# A Helical Minibinder on a Flavin-Nucleotide-Binding Protein

A cysteine, set in a strand among alanines, valines and isoleucines, was the most distinctive residue of this site on a flavin-nucleotide-binding protein. Acidic and basic side chains shared the strands, and a short loop lay alongside.

Target sequence: MNADPTMVLGVNECWDRLRSTSIGCLAVIVGDGADLHPEIFPVNYAVDHASVVFRSGEGTKVEAIHEHPQVAFEVDGFDPETGTAWSVVVKGTAKPINRTDELLDTISLDVTPWQGGRKNRFVRIHTGEITGLSFPVAEPAEWDTPLSGKLRAPRE

Starting 66-residue binder: SSYEKELEKEFKKVRKRIKNPDLAKAYDEARERFKESLKNARSPREAWRVFKIFRLLLIVFSLAAS

This is the structural model for those sequences.
């Protein structure tokens, strides 16, 4: 029998973890033909029901999503009370928000502030799947300096 | 490590599903960058960032392959 300390997070806990913070990493495929490649963008986001809404200040992100709407979005963190690191991934379809009624509902979310010289776009990730993992770190105090279980892993 | 072995196993599984040759090339290049980035990681925090980033890339390639 294995003794893997990694825990699979339930769906409700995945959403709770996402609600606890406001910055995540969006991965999207960009380009075409020989220029096809993945990119990762940090985005400011909020949870809206069972979806993720983020603000895009760059035309490149919106164009990439228009061409390759299947995206992955990841948020991770560390829970000092339990000594655990966690990671949540949302897989889904990204669509710009351009309807007036949907945009008004989005403004009530804590996805702020709207900044910059050009109009920012809001994008919704329509969730296909949400998954999460958590795992204890060997020495929790080390997690906040160039730490992780890896500094201590060779002792096993 | 066992985590590295598990990631490599997932890399192989996703690769088999990629039919588009341009996507396959991008995937193979990302996998090589993962290997280099991990070898060059100088701290556990850097290694964690490498694992996190390439886990996320693996997922988006898997989505693009379907």
């Amino acid at each position: 029998m294995n003794a893997d300390p990694t825990m699979v997070l339930g769906v409700n806990e995945c959403w709770d973890r996402l609600r606890s913070t406001s910055i995540g990493c969006l991965a999207v495929i960009v380009g075409d033909g020989a220029d096809l490649h993945p990119e990762i963008f940090p985005v400011n986001y909020a949870v809206d029901h069972a979806s993720v809404v983020f603000r895009s200040g760059e035309g490149t992100k919106v164009e990439a999503i228009h061409e390759h709407p299947q995206v992955a979005f990841e948020v991770d963190g560390f829970d000092p009370e339990t000594g655990t690191a966690w990671s949540v991934v949302v897989k889904g379809t990204a669509k710009p928000i351009n309807r007036t009624d949907e945009l008004l509902d989005t403004i009530s979310l804590d996805v702020t502030p709207w900044q910059g010289g050009r109009k920012n776009r809001f994008v919704r990730i329509h969730t296909g799947e949400i998954t999460g993992l958590s795992f204890p770190v060997a020495e929790p105090a080390e997690w906040d300096t160039p730490l992780s279980g890896k500094l201590r892993a060779p002792r096993e | 490590s066992s985590y590295e072995k598990e990631l490599e196993k997932e890399f192989k599984k996703v690769r088999k599903r990629i039919k588009n040759p341009d996507l396959a090339k991008a995937y193979d290049e990302a996998r090589e960058r993962f290997k280099e980035s991990l070898k060059n990681a100088r701290s556990p925090r850097e290694a964690w960032r490498v694992f996190k980033i390439f886990r996320l890339l693996l997922i988006v390639f898997s989505l693009a392959a379907s």

All structures and changes in binding described here were computational predictions, with no experiment behind them. Initially the binder's third helix lay across the strands, near the target's Cys25, while its second helix met the loop from Gly33 to Leu36. Each candidate carried one mutation and was compared with the working design, the best found up to that point.

## The target's C-terminal stretch and short loop

The first candidate, P44W, replaced a proline in the binder's third helix that rested against the target's Leu147. It ranked worse and was set aside. The tryptophan kept that contact and reached the target's Phe135 and Trp143, so the contacts alone did not explain the result.

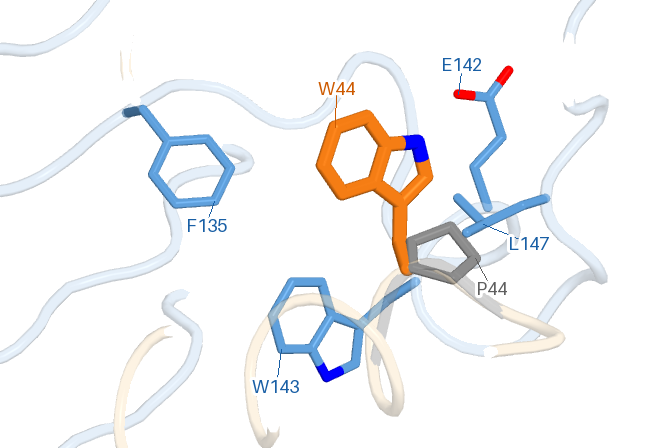
P44W near the target's Phe135, Trp143 and Leu147, with the old binder laid onto the new pose; close-ups show the old side chain in gray, the new in orange and target residues in blue. These views use one predicted model apiece and draw its polar contacts as dashes; the text counts only contacts that most of the models share.

K25R changed a lysine in the second helix that had no lasting contact with the target. This candidate ranked better and became the working design. The arginine formed hydrogen bonds to the target's backbone at Ala34 and Leu36. Its guanidinium group, a broader donor than lysine's amine, probably suited the loop's carbonyl oxygens.

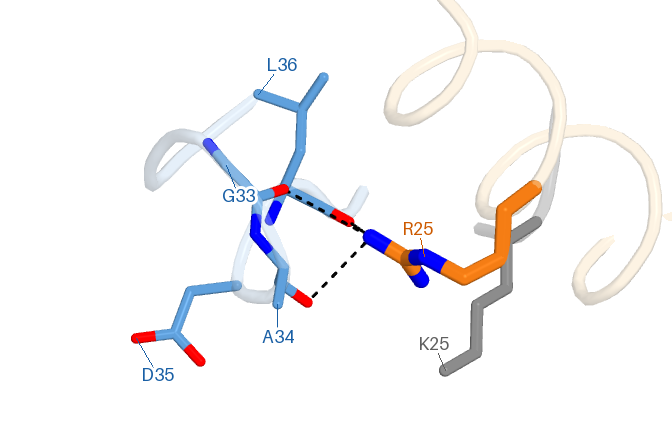
K25R beside the target's Gly33, Ala34, Asp35 and Leu36.

W48E put an acid in place of a third-helix tryptophan, which at this stage touched the target's Asp76, Ser87, Phe135 and Pro154. The ranking improved, and the mutation was kept. Glu48 lay against the target's Leu151, the binder moved, and its Leu63 parted from the target's Gln70. Removing the bulky ring may have let the helix settle more favorably, though the contacts offered no clear cause.

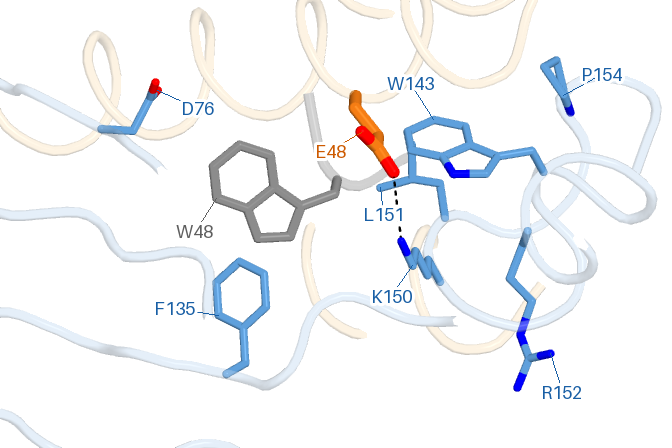
W48E among the target's Asp76, Phe135, Leu151 and Pro154.

## The strand surface and the loop beside it

L56V shortened the binder leucine that sat among the target's Cys25, Ala27, Ile40, Ala72 and Glu74. The candidate ranked far worse. In an altered pose, valine touched only Ile40 and Glu74. The small target side chains here probably left a hollow that valine was too short to fill.

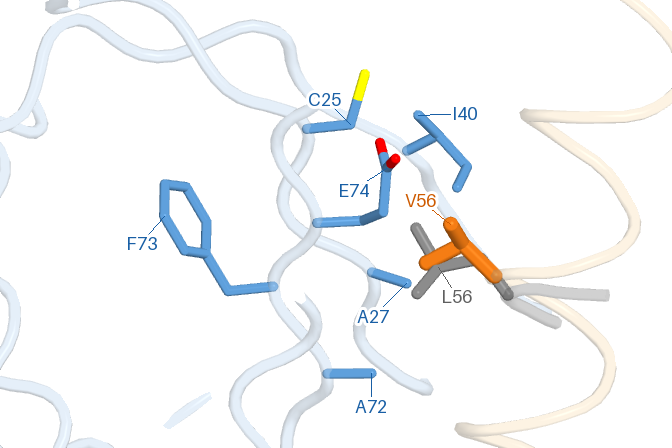
L56V with the target's Cys25, Ala27, Ile40, Ala72 and Glu74.

R25E reversed the charge of the binder's Arg25, which in the current model only grazed the target's Gly33 and Ala34. A worse ranking followed, and arginine stayed. Glutamate found no steady partner, although the binder's Ala26 now met the target's Leu36. A carboxylate cannot donate hydrogen bonds to backbone carbonyls, and it may also have been repelled by the target's Asp35.

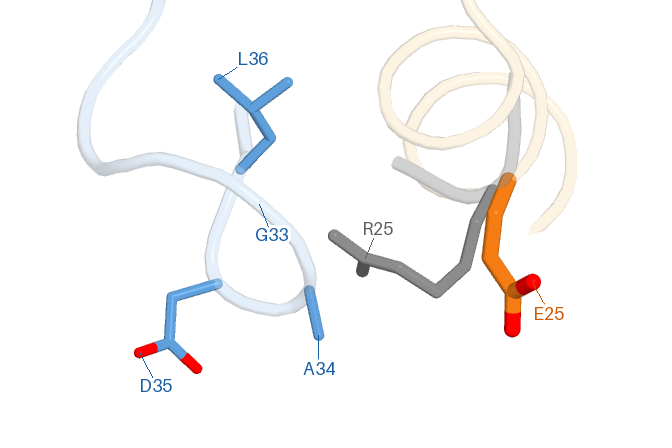
R25E beside the target's loop from Gly33 to Leu36.

L57I exchanged a third-helix leucine, in contact with the target's Pro38 and Ile40, for its isomer. It ranked better and joined K25R and W48E in the working design. Isoleucine kept the same partners, but the binder repositioned: its Ala26 met the target's Leu36 and its Val60 reached Val71, while its Ile53 eased away from Ile40. Branching closer to the backbone may have improved the seating of both helices.

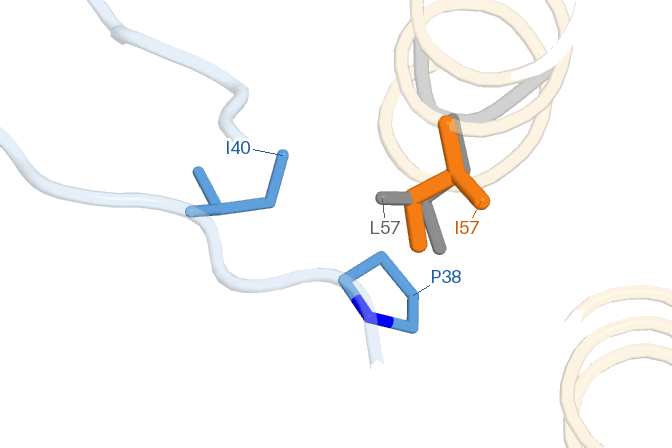
L57I against the target's Pro38 and Ile40.

L56V was then made on this new background, where the binder's Leu56 still touched the target's Cys25, Ala27, Ile40, Ala72 and Glu74. The result ranked worse, though less severely than before. Valine held most of those partners but fell short of Cys25, again suggesting that the position needed leucine's reach.

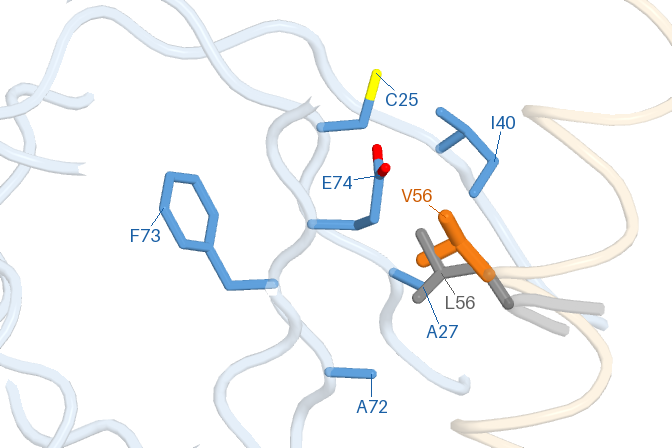
L56V in the Ile57 background, with the target's Cys25, Ala27, Ile40, Ala72 and Glu74.

## The ends and middle of the strand-facing helix

P44W also returned, now replacing a binder proline with no stable target contact. It ranked worse than the working design. The tryptophan leaned on the target's Thr145, and the pose changed. Proline often suits the start of a helix, so its loss may have cost more than the ring gained in either background.

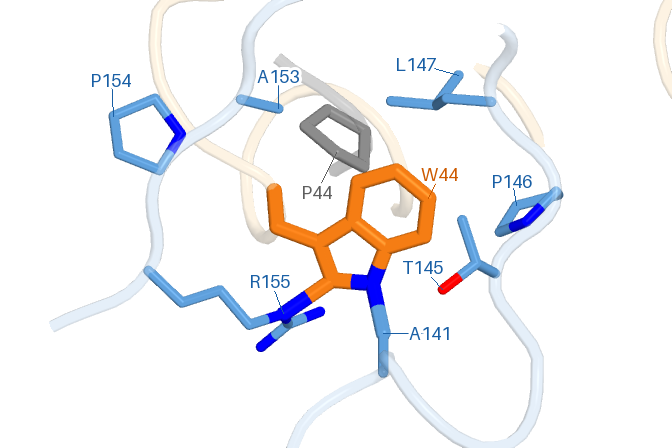
P44W near the target's Thr145, Pro146 and Leu147.

L56F placed an aromatic ring where the binder's leucine met Cys25, Ala27, Ile40, Ala72 and Glu74 of the target. Its ranking was far worse. Phenylalanine retained these contacts and added the target's Leu26, Phe73 and Leu147, but the binder was displaced and its Val60 lost the target's Val71. The ring was probably too large for the hollow, gaining neighbors at the expense of the overall fit.

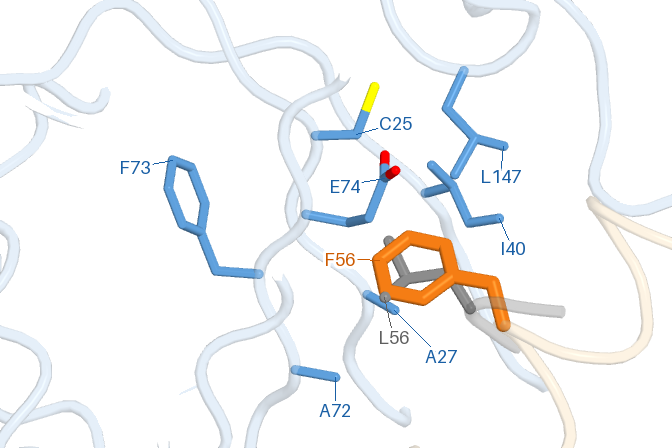
L56F among the target's Cys25, Ala27, Ile40, Phe73 and Leu147.

## Hydrophobic contacts from loop to strands

A26L enlarged the second-helix alanine that lay against the target's Leu36. The candidate ranked far worse. No reliable bound arrangement was predicted, so its contacts could not be read. One possibility was that leucine crowded a close approach between helix and loop.

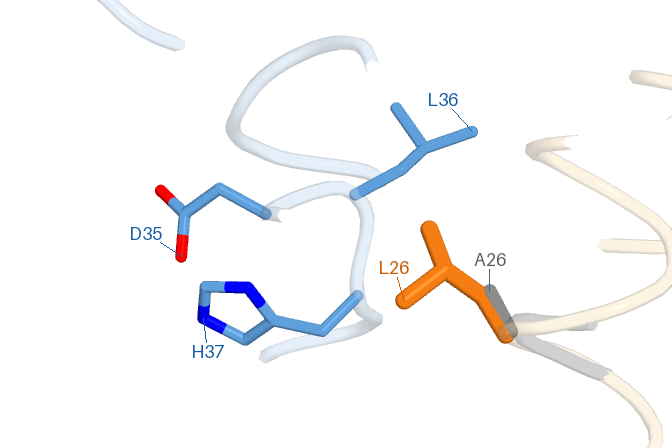
A26L laid onto the earlier design's pose, beside the target's Asp35, Leu36 and His37.

V60A trimmed the binder valine that touched the target's Ala27, Val28, Ile29 and Val71. This mutation left the design ranked far worse. Alanine kept only Ala27 and Ile29, and as the binder moved, its Leu63 regained the target's Gln70. Valine's methyl groups had probably filled space between neighboring strands that alanine left empty.

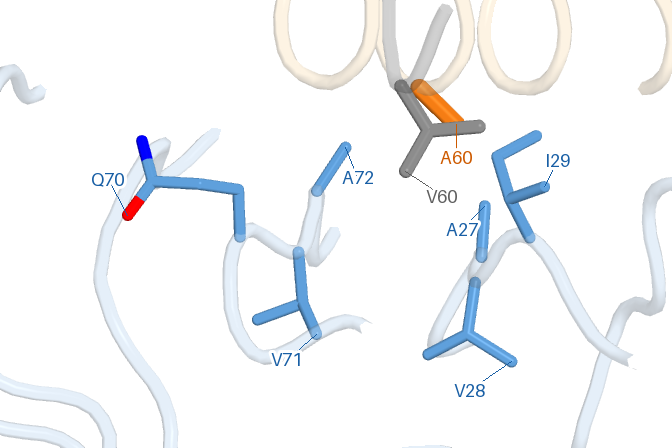
V60A over the target's Ala27, Val28, Ile29 and Val71.

L56E introduced a charge at the binder position surrounded by the target's Cys25, Ala27, Ile40, Ala72 and Glu74. It ranked far worse. The glutamate packed only with Ala27 and came close to the similarly charged Glu74, while the binder shifted and its Ile57 lost the target's Ile40. Repulsion and the cost of stripping water from a carboxylate were both likely contributors.

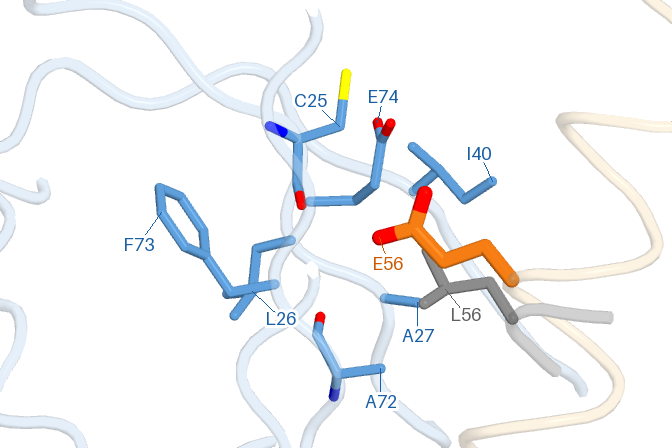
L56E with the target's Cys25, Ala27, Ile40 and Glu74.

## The flanks of the hydrophobic patch

I53T gave a smaller, polar side chain to a binder position that only brushed the target's Ile40. The ranking was essentially unchanged, and the working design kept isoleucine. In a rearranged pose, threonine rested on Ile40, the binder's Tyr3 met the target's Leu151, and its Glu48 approached the target's acidic Asp144. These gains and penalties may have cancelled, or the position may simply have mattered little.

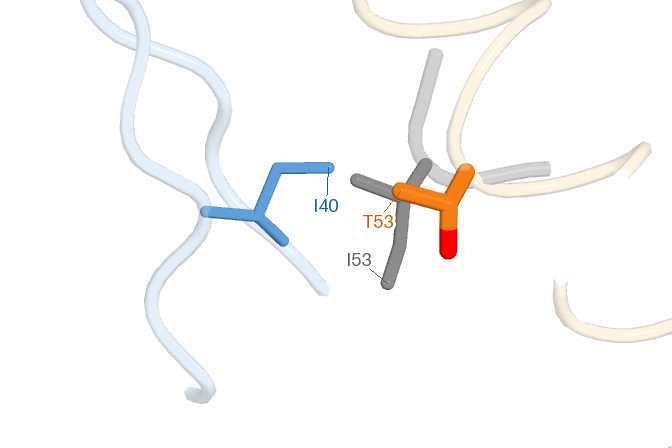
I53T beside the target's Ile40.

L63K replaced a leucine near the binder's C-terminus that lay against the target's Lys91. The candidate ranked worse. The new lysine contacted the target's Gln70 instead, and the accompanying movement separated the binder's Val60 from the target's Val28. Leucine could cover the hydrocarbon stem of Lys91, whereas another positive charge was presumably less welcome there.

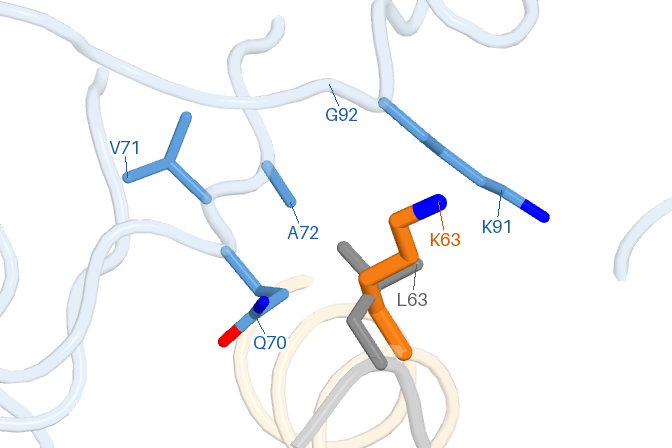
L63K near the target's Gln70 and Lys91.

L63I changed the shape of that same binder leucine, the partner of the target's Lys91, without adding charge. It too ranked worse. Isoleucine touched both Gln70 and Lys91, and the binder's Tyr3 reached the target's Leu147, but the pose moved and Val60 again lost the target's Val28. That shared loss suggested that leucine's shape helped keep the neighboring helical turn seated.

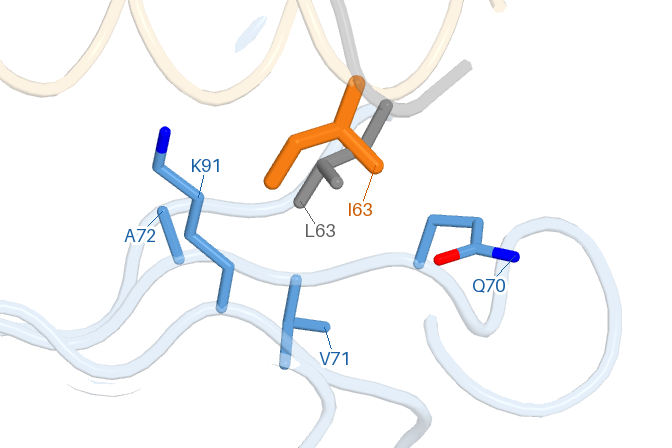
L63I with the target's Gln70, Val71, Ala72 and Lys91.

## Around the loop leucine and proline

L23S substituted a small polar residue for the second-helix leucine that rested on the target's Leu36. The outcome was a far worse ranking. Serine scarcely reached Leu36, and with the binder repositioned, its Leu56 lost the target's Cys25, Ala27 and Ala72. The leucine pair at the loop appeared to brace the third helix over the strands.

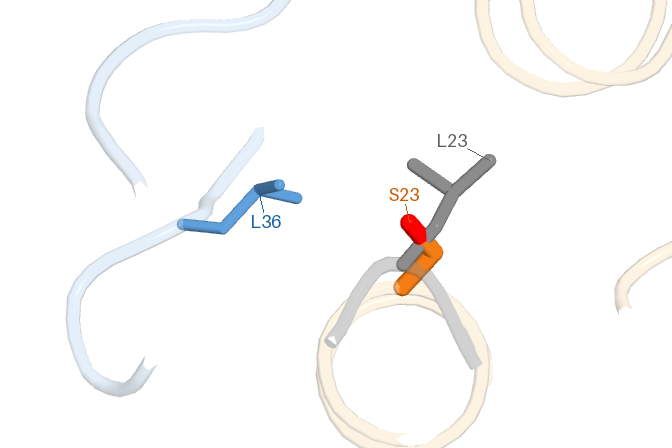
L23S beside the target's Leu36.

F61Y added a hydroxyl to the binder ring that contacted the target's Ile29 and Pro38. This candidate ranked far worse. Tyrosine kept both partners, yet the binder shifted, its Ala26 leaving the target's Leu36 and its Val60 leaving Val71. The hydroxyl may have lacked room or a hydrogen-bonding partner in these nonpolar surroundings.

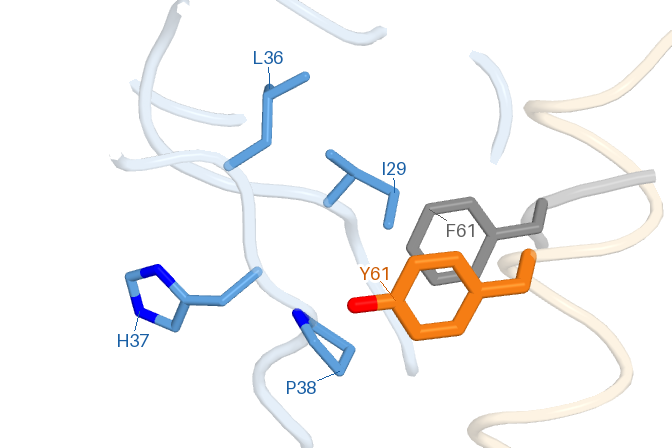
F61Y among the target's Ile29, Leu36, His37 and Pro38.

## The interface as a whole

The best design carried K25R, W48E and L57I. It ranked far better than the starting binder, and its interface was predicted with confidence.

Final sequence: SSYEKELEKEFKKVRKRIKNPDLARAYDEARERFKESLKNARSPREAERVFKIFRLILIVFSLAAS

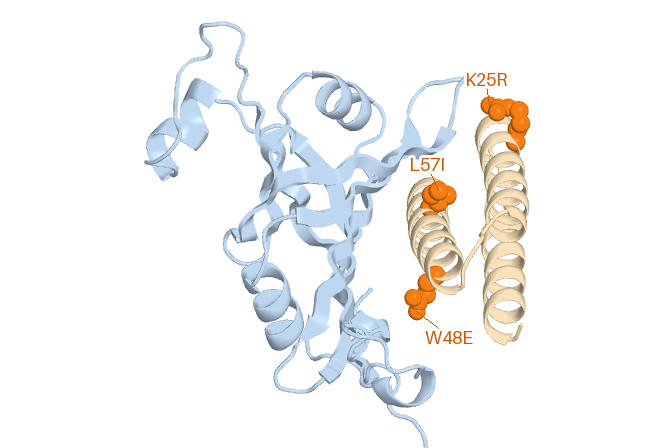
The final complex, with the target in pale blue, the binder in pale orange and side chains that differ from the start as orange spheres.

The predictions favored a closely fitted hydrophobic face on the strands. The binder needed leucine at position 56, over the target's Cys25, Ala27 and Ala72, and valine at 60, between Ile29 and Val71. Around these, the preferred residues were isoleucine at 57 and phenylalanine at 61, both against the target's Pro38, and leucine at 63, against its Lys91. The binder's Ile59 touched the target's Ala72 and Lys91, and its Lys52 formed a salt bridge with Asp76, but neither was varied.

At the loop, the predictions favored the binder's Leu23 and small Ala26 against the target's Leu36, with Arg25 donating hydrogen bonds to the backbone of Gly33 and Ala34 in the final model. Away from this core, glutamate was preferred to tryptophan at binder position 48, and position 53 tolerated threonine.

The changes to avoid, on these predictions, were smaller side chains at binder positions 23, 56 and 60, added bulk at 26, 44 and 56, acids at 25 and 56, a hydroxyl on the ring at 61, and lysine or isoleucine at 63. Extra contacts did not reliably improve predicted binding, and keeping both helices seated together appeared to matter more.